# Shaping a nanobody against orotate phosphoribosyltransferase

The starting design is a nanobody (VHH) modelled against orotate phosphoribosyltransferase from Gammaproteobacteria, with all three CDR loops resting on a surface of helices, strands and loops. The effects on binding described here are plausible, but they and the structures are computed, not measured.

Target sequence: MTDARAGVNDFIRAMLEREALLFGDFVLKSGRKSPYFFNLGAVADGAGHDAVGRAYAKEVMGLPVRPDVLFGPAYKGIPLAVATAVALEANYGINIGAAFNRKEAKAHGEGGTLVGASMQGRKVAIVDDVVTDGAAKREAHEIITAAGGTVVGIVLALDRQEPSTDRGETAVSALHRDLDVPVRCVANLDDVIAFLASDGGFENERRRLLAHRTRNRIRGVRGGDPCGRP

Starting nanobody: DVQLVESGGGLVQPGGSLRLSCAASGFTLRLKRSGWFRQAPGKEREFIGAIGKFSDKTYYEVSEKGRFTISRDNSKNTLYLQMNSLRPEDTAVYYCAAMNYVGGELLSAYWGQGTLVTVSS

Computed backbone of the complex, before any changes:
């Protein structure tokens, strides 16, 4: 087992233990039925934030262009930006800046509610939990650009690898196409399926996820994770 | 075809013991918080205790004072409640549940149909 596979499995296990990854019968905000649910907001302890920070830091290091600042959109992105910055210092010796916004200053990036490191003239990566329709990430891109920063990548927790647009592409693929920046994810649906196969005793969940993937097969996209490396 | 089926209920004399079983099908018990509840006639349903997802750590309502023990057999996908030193006030319908929480709030639950335990001479 490679270090990359072991790291992804450790992340998935940590999310299951903290109820950030759940199996069952869910109705998503989109109205679609899903045999699993992911919410990074369920991570609520120091060990959990440490695990998330380390996983995100590794993905930041995998970006083609290294950022100077991490931007975490309110609210879930705020602890992500901090945890990731701490992990980059502790594990890579990189003292990256962290910045975030407050929601009460909505609409334009001028609300006067940016907090943390200056983004003026700097390379910025966005860190956030998941993407559904891309609106929040597009808003984050606009905030960063208005502050004089250049977005060089986006790091997310999970790529569901299912169609989410009228084009039949994933939300992650649409985000990459719309913003023209690399998008990396700590995990994807195939990683969760592989984890369930490797630990045994989860055959019911694995079969449900496989059936779900088959029902939601992405047209015109073969293998490869748009979040992944070329 | 998700199902929880309780069994092992019945009539027992005060001071006796009873072991309840809850067989799960269609999902893996240890991927959820699993536990036991009971509802006595005319009373609200009350929590008895639960067992964690990947650990065998258990939690009990303090009033049980060690009379009840929860365990799980992962190979059989079955949850158990061992009840000792039973009293007439333990008479109730006993339910098992498998629950998902988000942010400390119940998101979803699978419930069994319940099994009646009657403690009387």
């Amino acid at each position: 087992m490679t270090d990359a596979r072991a790291g992804v499995n450790d992340f998935i296990r940590a999310m299951l233990e903290r109820e950030a990854l759940l199996f069952g019968d869910f109705v998503l905000k989109s109205g679609r039925k899903s045999p699993y649910f992911f919410n990074l907001g369920a991570v609520a302890d120091g060990a959990g934030h440490d695990a998330v920070g380390r996983a995100y830091a590794k993905e930041v290091m995998g970006l083609p262009v290294r950022p100077d600042v991490l931007f975490g959109p309110a609210y879930k992105g705020i602890p992500l930006a901090v945890a990731t910055a701490v992990a980059l210092e502790a594990n890579y010796g990189i003292n990256i800046g962290a910045a975030f916004n407050r929601k009460e200053a909505k609409a334009h990036g001028e609300g006067g509610t940016l907090v943390g490191a200056s983004m003026q003239g700097r390379k910025v990566a966005i860190v956030d939990d998941v993407v559904t329709d891309g609106a929040a990430k597009r808003e984050a891109h606009e905030i960063i650009t208005a502050a004089g920063g250049t977005v060089v990548g986006i790091v997310l927790a999970l790529d569901r690898q299912e169609p989410s647009t009228d084009r039949g592409e994933t939300a992650v693929s649409a985000l990459h196409r719309d913003l023209d920046v690399p998008v990396r994810c700590v995990a994807n649906l195939d990683d969760v399926i592989a984890f369930l196969a490797s630990d045994g005793g989860f055959e019911n969940e694995r079969r449900r996820l496989l059936a779900h993937r088959t029902r939601n097969r992405i047209r015109g996209v073969r293998g490869g994770d748009p979040c992944g490396r070329p | 075809d998700v199902q929880l089926v309780e069994s092992g209920g019945g009539l027992v004399q005060p001071g006796g013991s009873l072991r309840l079983s809850c067989a799960a099908s269609g999902f893996t018990l240890r991927l959820k918080r699993s536990g036991w509840f009971r509802q006595a006639p005319g009373k609200e349903r009350e929590f008895i205790g639960a067992i964690g997802k990947f650990s065998d750590k258990t939690y009990y309502e303090v009033s049980e004072k060690g009379r009840f023990t929860i365990s799980r057999d992962n190979s059989k996908n079955t949850l158990y409640l061992q009840m000792n030193s039973l009293r007439p006030e333990d008479t109730a319908v006993y339910y098992c549940a498998a629950m998902n929480y988000v942010g400390g709030e119940l998101l979803s639950a699978y419930w069994g149909q319940g099994t009646l335990v009657t403690v009387s001479s």

Residues are numbered sequentially along each chain, not by an antibody scheme.

In CDR1, T28, R30 and L31 gather around target F202, K32 hydrogen-bonds to the backbone of target F23, and R33 forms a salt bridge with target E19. In CDR2, K53 and F54 meet target L16, E17 and E19. In CDR3, N100, V102 and L107 cover the target's strand residues L22, F23, F26 and F37, while Y110 hydrogen-bonds to target D25.

Each step alters the incumbent, the best design so far, and is judged against it.

## Step 1: F27→N

With F27→N, predicted affinity falls sharply. This CDR1 phenylalanine only grazes target N204 and E205, yet the variant cannot be placed reliably on the target. Such light contact does not explain the loss; the ring may instead support the loop's shape.

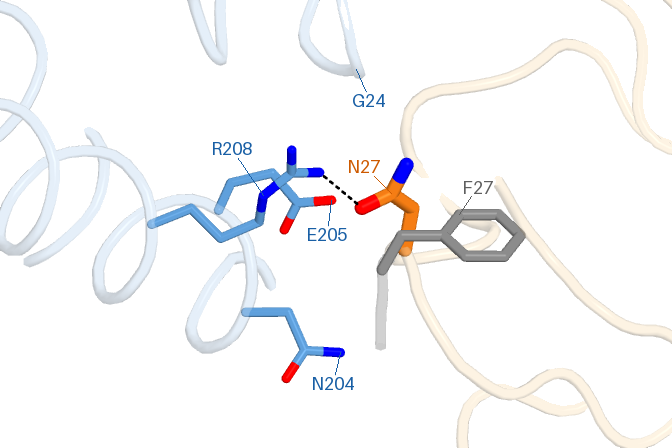
F27→N near target G24, N204, E205 and R208, with the old side chain gray, the new one orange and target residues blue. Only one of the repeated predictions is pictured each time, with dashes for its possible hydrogen bonds; the text follows the consensus of the predictions, so the two can differ.

## Step 2: T28→R

The T28→R variant is expected to be a much weaker binder. Threonine lies against target F202 and hydrogen-bonds to target E205 and the backbone of G201. Arginine yields no dependable model of the complex, perhaps because it is too long for this niche.

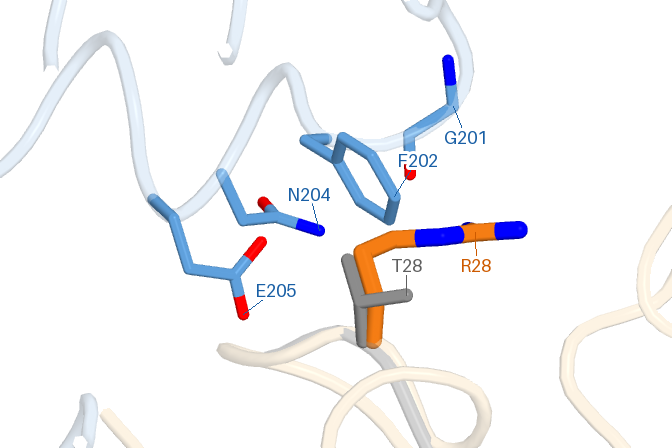
T28→R overlaid on the incumbent's pose, beside target G201, F202, N204 and E205.

## Step 3: Y101→W + Y110→R

Computed binding goes down steeply with Y101→W + Y110→R. In the incumbent's CDR3, Y101 brushes target E19 and L22, and Y110 bonds to target D25. Arginine could in principle pair with that aspartate, but no convincing arrangement emerges, and either change could be responsible.

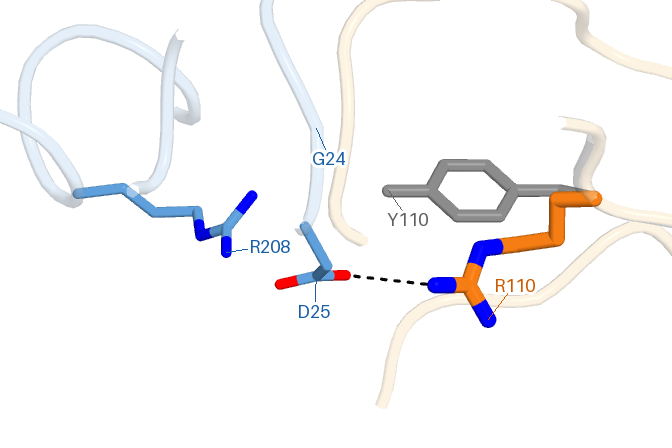
Y110→R with target G24, D25 and R208.

## Step 4: Y110→F

The predicted effect of Y110→F is strongly negative. Phenylalanine keeps the ring but lacks the hydroxyl that can bond to target D25, and the nanobody's placement becomes uncertain. The hydroxyl appears to matter in the starting design.

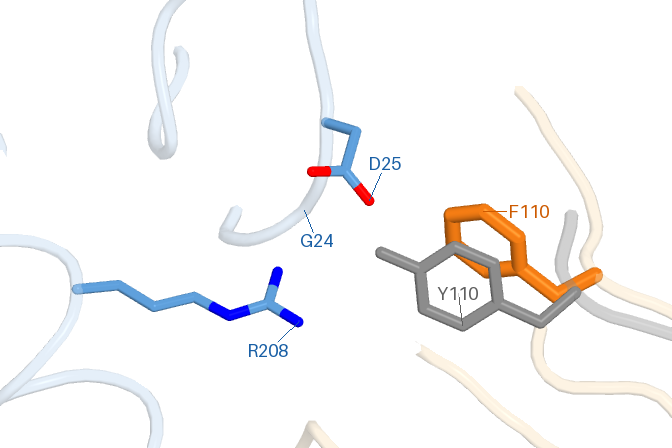
Y110→F superimposed on the incumbent's pose, near target G24, D25 and R208.

## Step 5: G26→N + T28→V

With G26→N + T28→V, the nanobody is predicted to bind far more weakly. G26 in CDR1 skims target N204 and R208, and asparagine may restrict its backbone. Valine matches threonine's size but cannot make its side-chain hydrogen bonds. No reliable complex results, and the two effects cannot be separated.

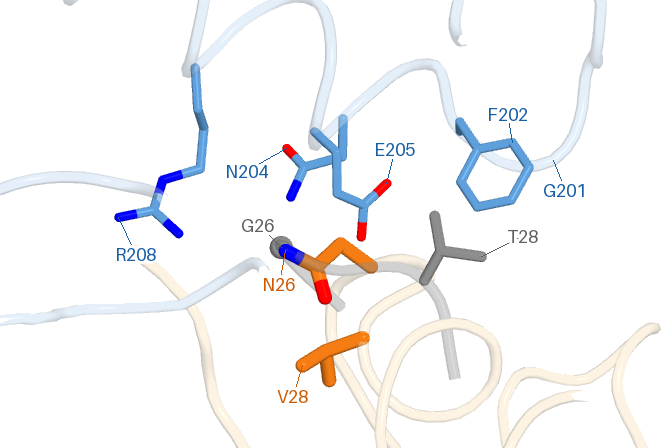
G26→N + T28→V among target G201, F202, N204, E205 and R208.

## Step 6: F54→N + Y110→F

Predicted affinity falls a long way with F54→N + Y110→F. The pair removes a CDR2 ring that rests on target L16 and E17, along with the hydroxyl facing target D25, and leaves the binding position unresolved. Since Y110→F is damaging alone, this says little about position 54.

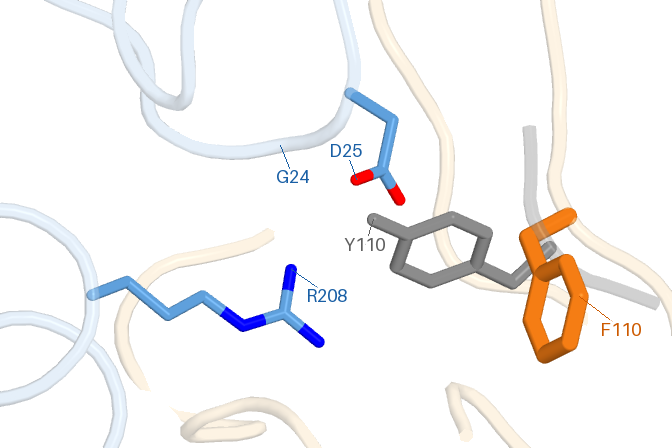
Y110→F laid over the incumbent's pose, with target G24, D25 and R208.

## Step 7: Y110→H

Y110→H is expected to give a far weaker binder. Histidine can form hydrogen bonds, but it is shorter than tyrosine and may not reach target D25. The modelled complex is too uncertain to confirm this.

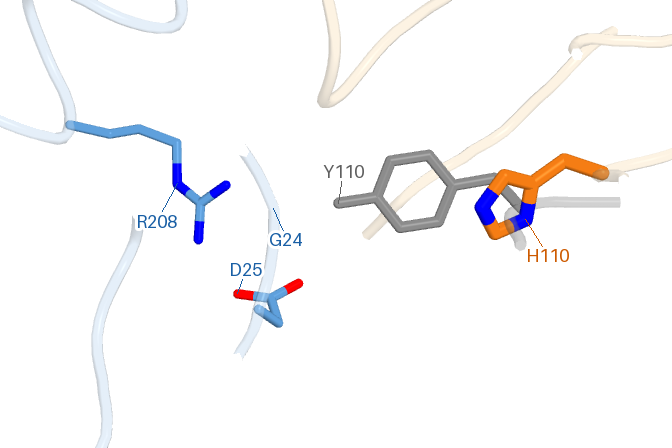
Y110→H beside target G24, D25 and R208.

## Step 8: T28→Y + L107→V

For T28→Y + L107→V, computed binding goes down heavily. Tyrosine adds bulk where threonine fits against target G201, F202 and E205, while valine shortens a CDR3 side chain that touches target F26 and F37. Either could explain why the variant finds no clear seat. The starting design remains the incumbent.

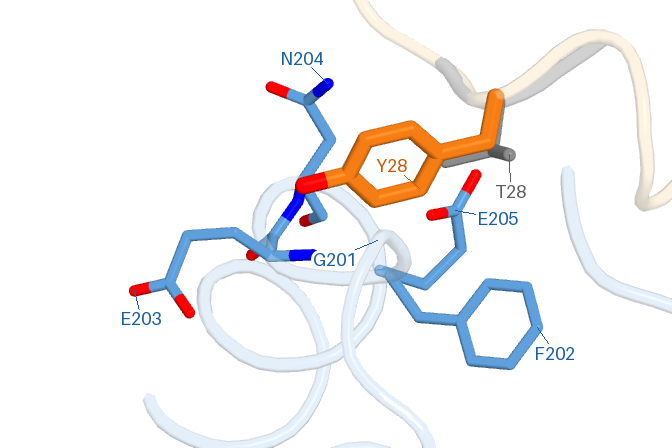
T28→Y overlaid on the incumbent's pose, along target G201 to E205.

## Step 9: K53→P

With K53→P, predicted affinity rises sharply, and the variant becomes the incumbent. Lysine hydrogen-bonds to the backbone of target L16 and leans on target E19. Proline gives up that bond and sits against both E17 and E19.

Elsewhere, binder R30 gains a salt bridge with target D199, and binder F54 reaches target R13 and F195. Binder L107 loses target F37, and binder Y110 loses its bond to target D25, so that bond seems dispensable here. Proline restricts the backbone and may hold CDR2 in a shape that seats the whole nanobody better.

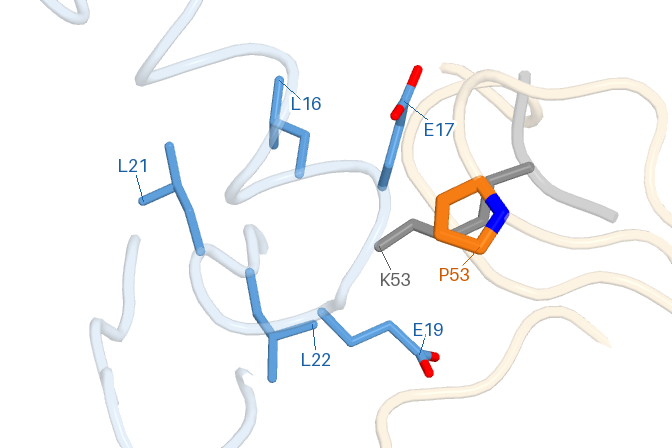
K53→P with target L16, E17, E19, L21 and L22.

## Step 10: P53→D

The P53→D variant is predicted to bind much more weakly, so proline stays. Aspartate loses contact with target E17 and puts a negative charge beside target E19, which probably repels it. Binder R30 loses its salt bridge, G26 its backbone bond to target R208, and R33 its packing against target E19. The bond from Y110 to target D25 returns but does not compensate.

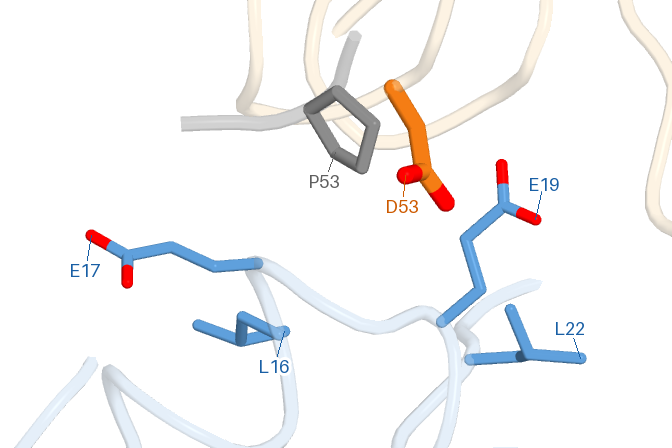
P53→D near target L16, E17, E19 and L22.

## Step 11: T28→S

Computed binding goes up with T28→S, and the change is carried forward. Serine keeps the contact with target F202 and the backbone hydrogen bond to target E205, but drops threonine's other bonds to G201 and E205. The contacts do not explain the gain, though a smaller side chain may settle more easily here.

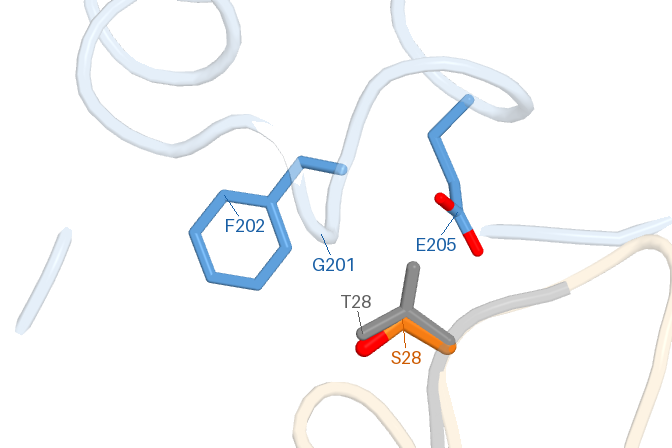
T28→S beside target G201, F202 and E205.

## Step 12: S28→M

The predicted effect of S28→M is strongly negative, and serine is retained. Methionine preserves the backbone bond and touches more of the target, spanning G201, F202 and E205. As with arginine and tyrosine, size is a likely problem: more contact need not mean a better fit.

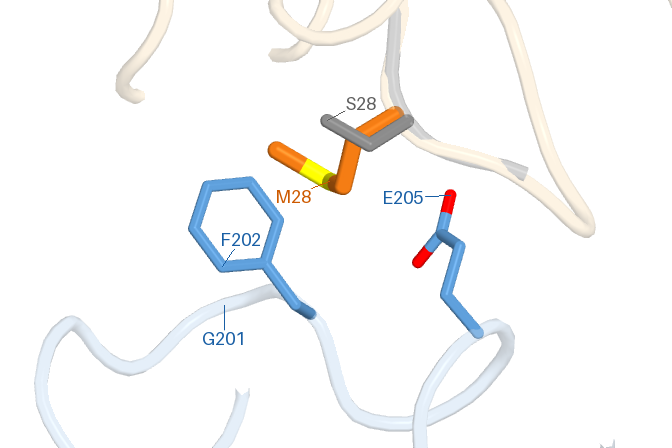
S28→M against target G201, F202 and E205.

## Step 13: R33→N

Predicted affinity falls steeply with R33→N. Arginine in CDR1 lies along target E19 and pairs with its charge, whereas the short, neutral asparagine scarcely reaches it. Binder N100 also loses contact with target F26. The missing salt bridge is the likeliest cause.

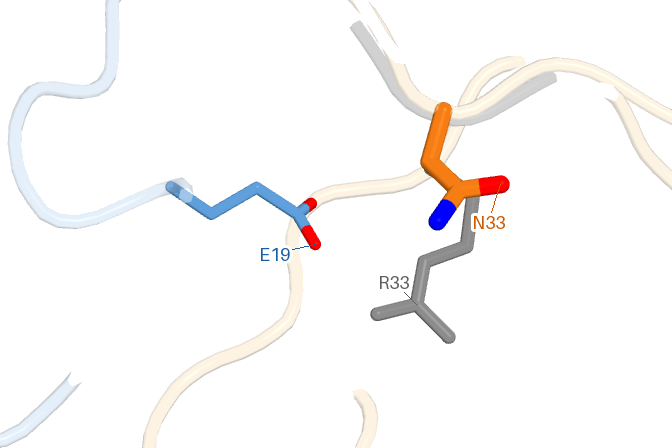
R33→N with target E19.

## Step 14: G26→K + R33→A

The G26→K + R33→A variant is expected to be a much weaker binder, and the incumbent stands. Alanine cannot pair with target E19, and lysine replaces a glycine whose backbone bonds to target R208. No trustworthy placement is found. Step 13 suggests that losing R33 could suffice, leaving lysine's role unknown.

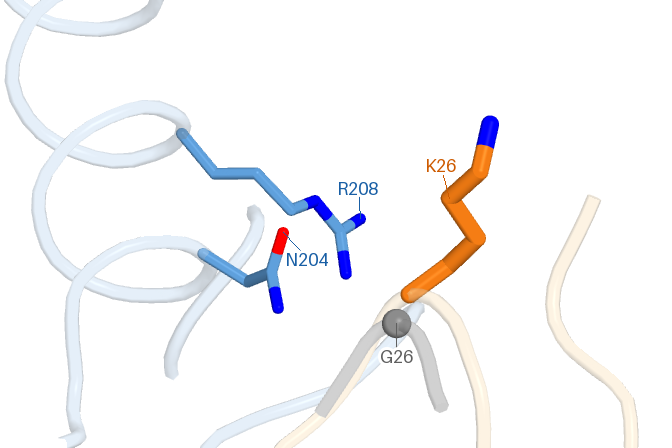
G26→K near target N204 and R208.

## Step 15: F54→M + V102→S

With F54→M + V102→S, the nanobody is predicted to bind more tightly, and both changes join the incumbent. Methionine keeps phenylalanine's contacts with target L16, E17, F195 and F202, though not R13. In CDR3, serine trades valine's contact with target F37 for a hydrogen bond to target N39, while binder L107 regains F37. The flexible hydrophobic chain, the new polar bond or both may account for the gain.

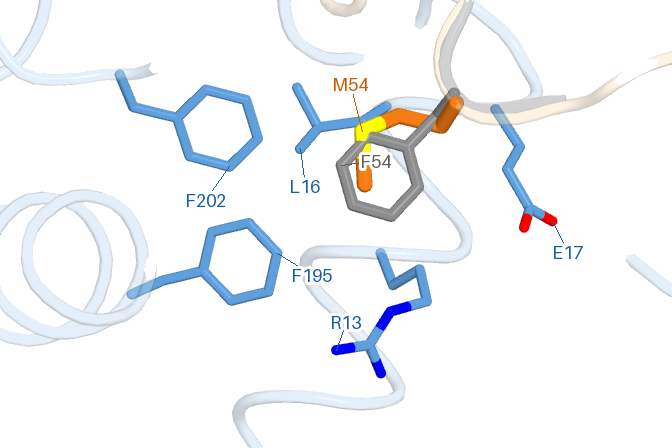
F54→M among target R13, L16, E17, F195 and F202.

## Step 16: F27→K

Computed binding goes down sharply with F27→K, so phenylalanine stays. Where the ring only skirts target N204 and E205, lysine forms a salt bridge with target D25. However, it also approaches the positive target R208, and binder S28 loses contact with target F202. Repulsion may contribute, but neutral asparagine also fares badly here, which suggests that CDR1 needs the ring for support.

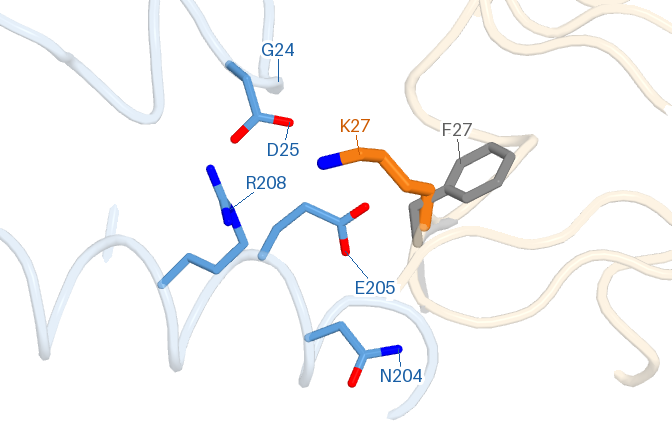
F27→K with target G24, D25, N204, E205 and R208.

## The resulting design

The best design carries T28→S + K53→P + F54→M + V102→S. It is predicted to bind far more tightly than the start, and its interface is modelled with confidence.

Final nanobody: DVQLVESGGGLVQPGGSLRLSCAASGFSLRLKRSGWFRQAPGKEREFIGAIGPMSDKTYYEVSEKGRFTISRDNSKNTLYLQMNSLRPEDTAVYYCAAMNYSGGELLSAYWGQGTLVTVSS

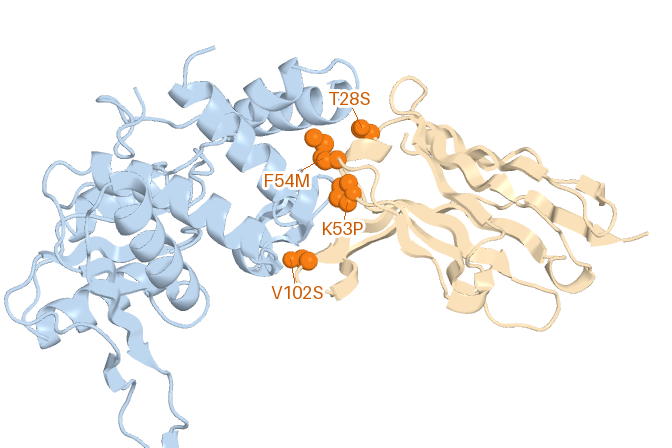
The whole final complex, with the target pale blue, the nanobody pale orange and side chains that differ from the start as orange spheres.

## What this target wants from a binder

The predictions favor hydrophobic cover for the target's nonpolar side chains. Binder L31 and M54 share the patch formed by target L16, F23, F195 and F202, while binder L107 covers target F26 and F37. Polar contacts complete the interface: binder R30 and R33 pair with target D199 and E19, and binder K32 and N100 bond to the backbone of target F23.

Among the binder variants tried, the predictions favor phenylalanine at 27, a small serine at 28, a long, positive arginine at 33 and a rigid proline at 53. Methionine at 54 and serine at 102 are supported only as a pair. Tyrosine is the safest choice at 110, although its replacements are tested only before proline enters at 53.

They disfavor bulk at 28, a negative charge at 53, loss of the arginine at 33, and polar replacements for F27, however little that ring touches the target.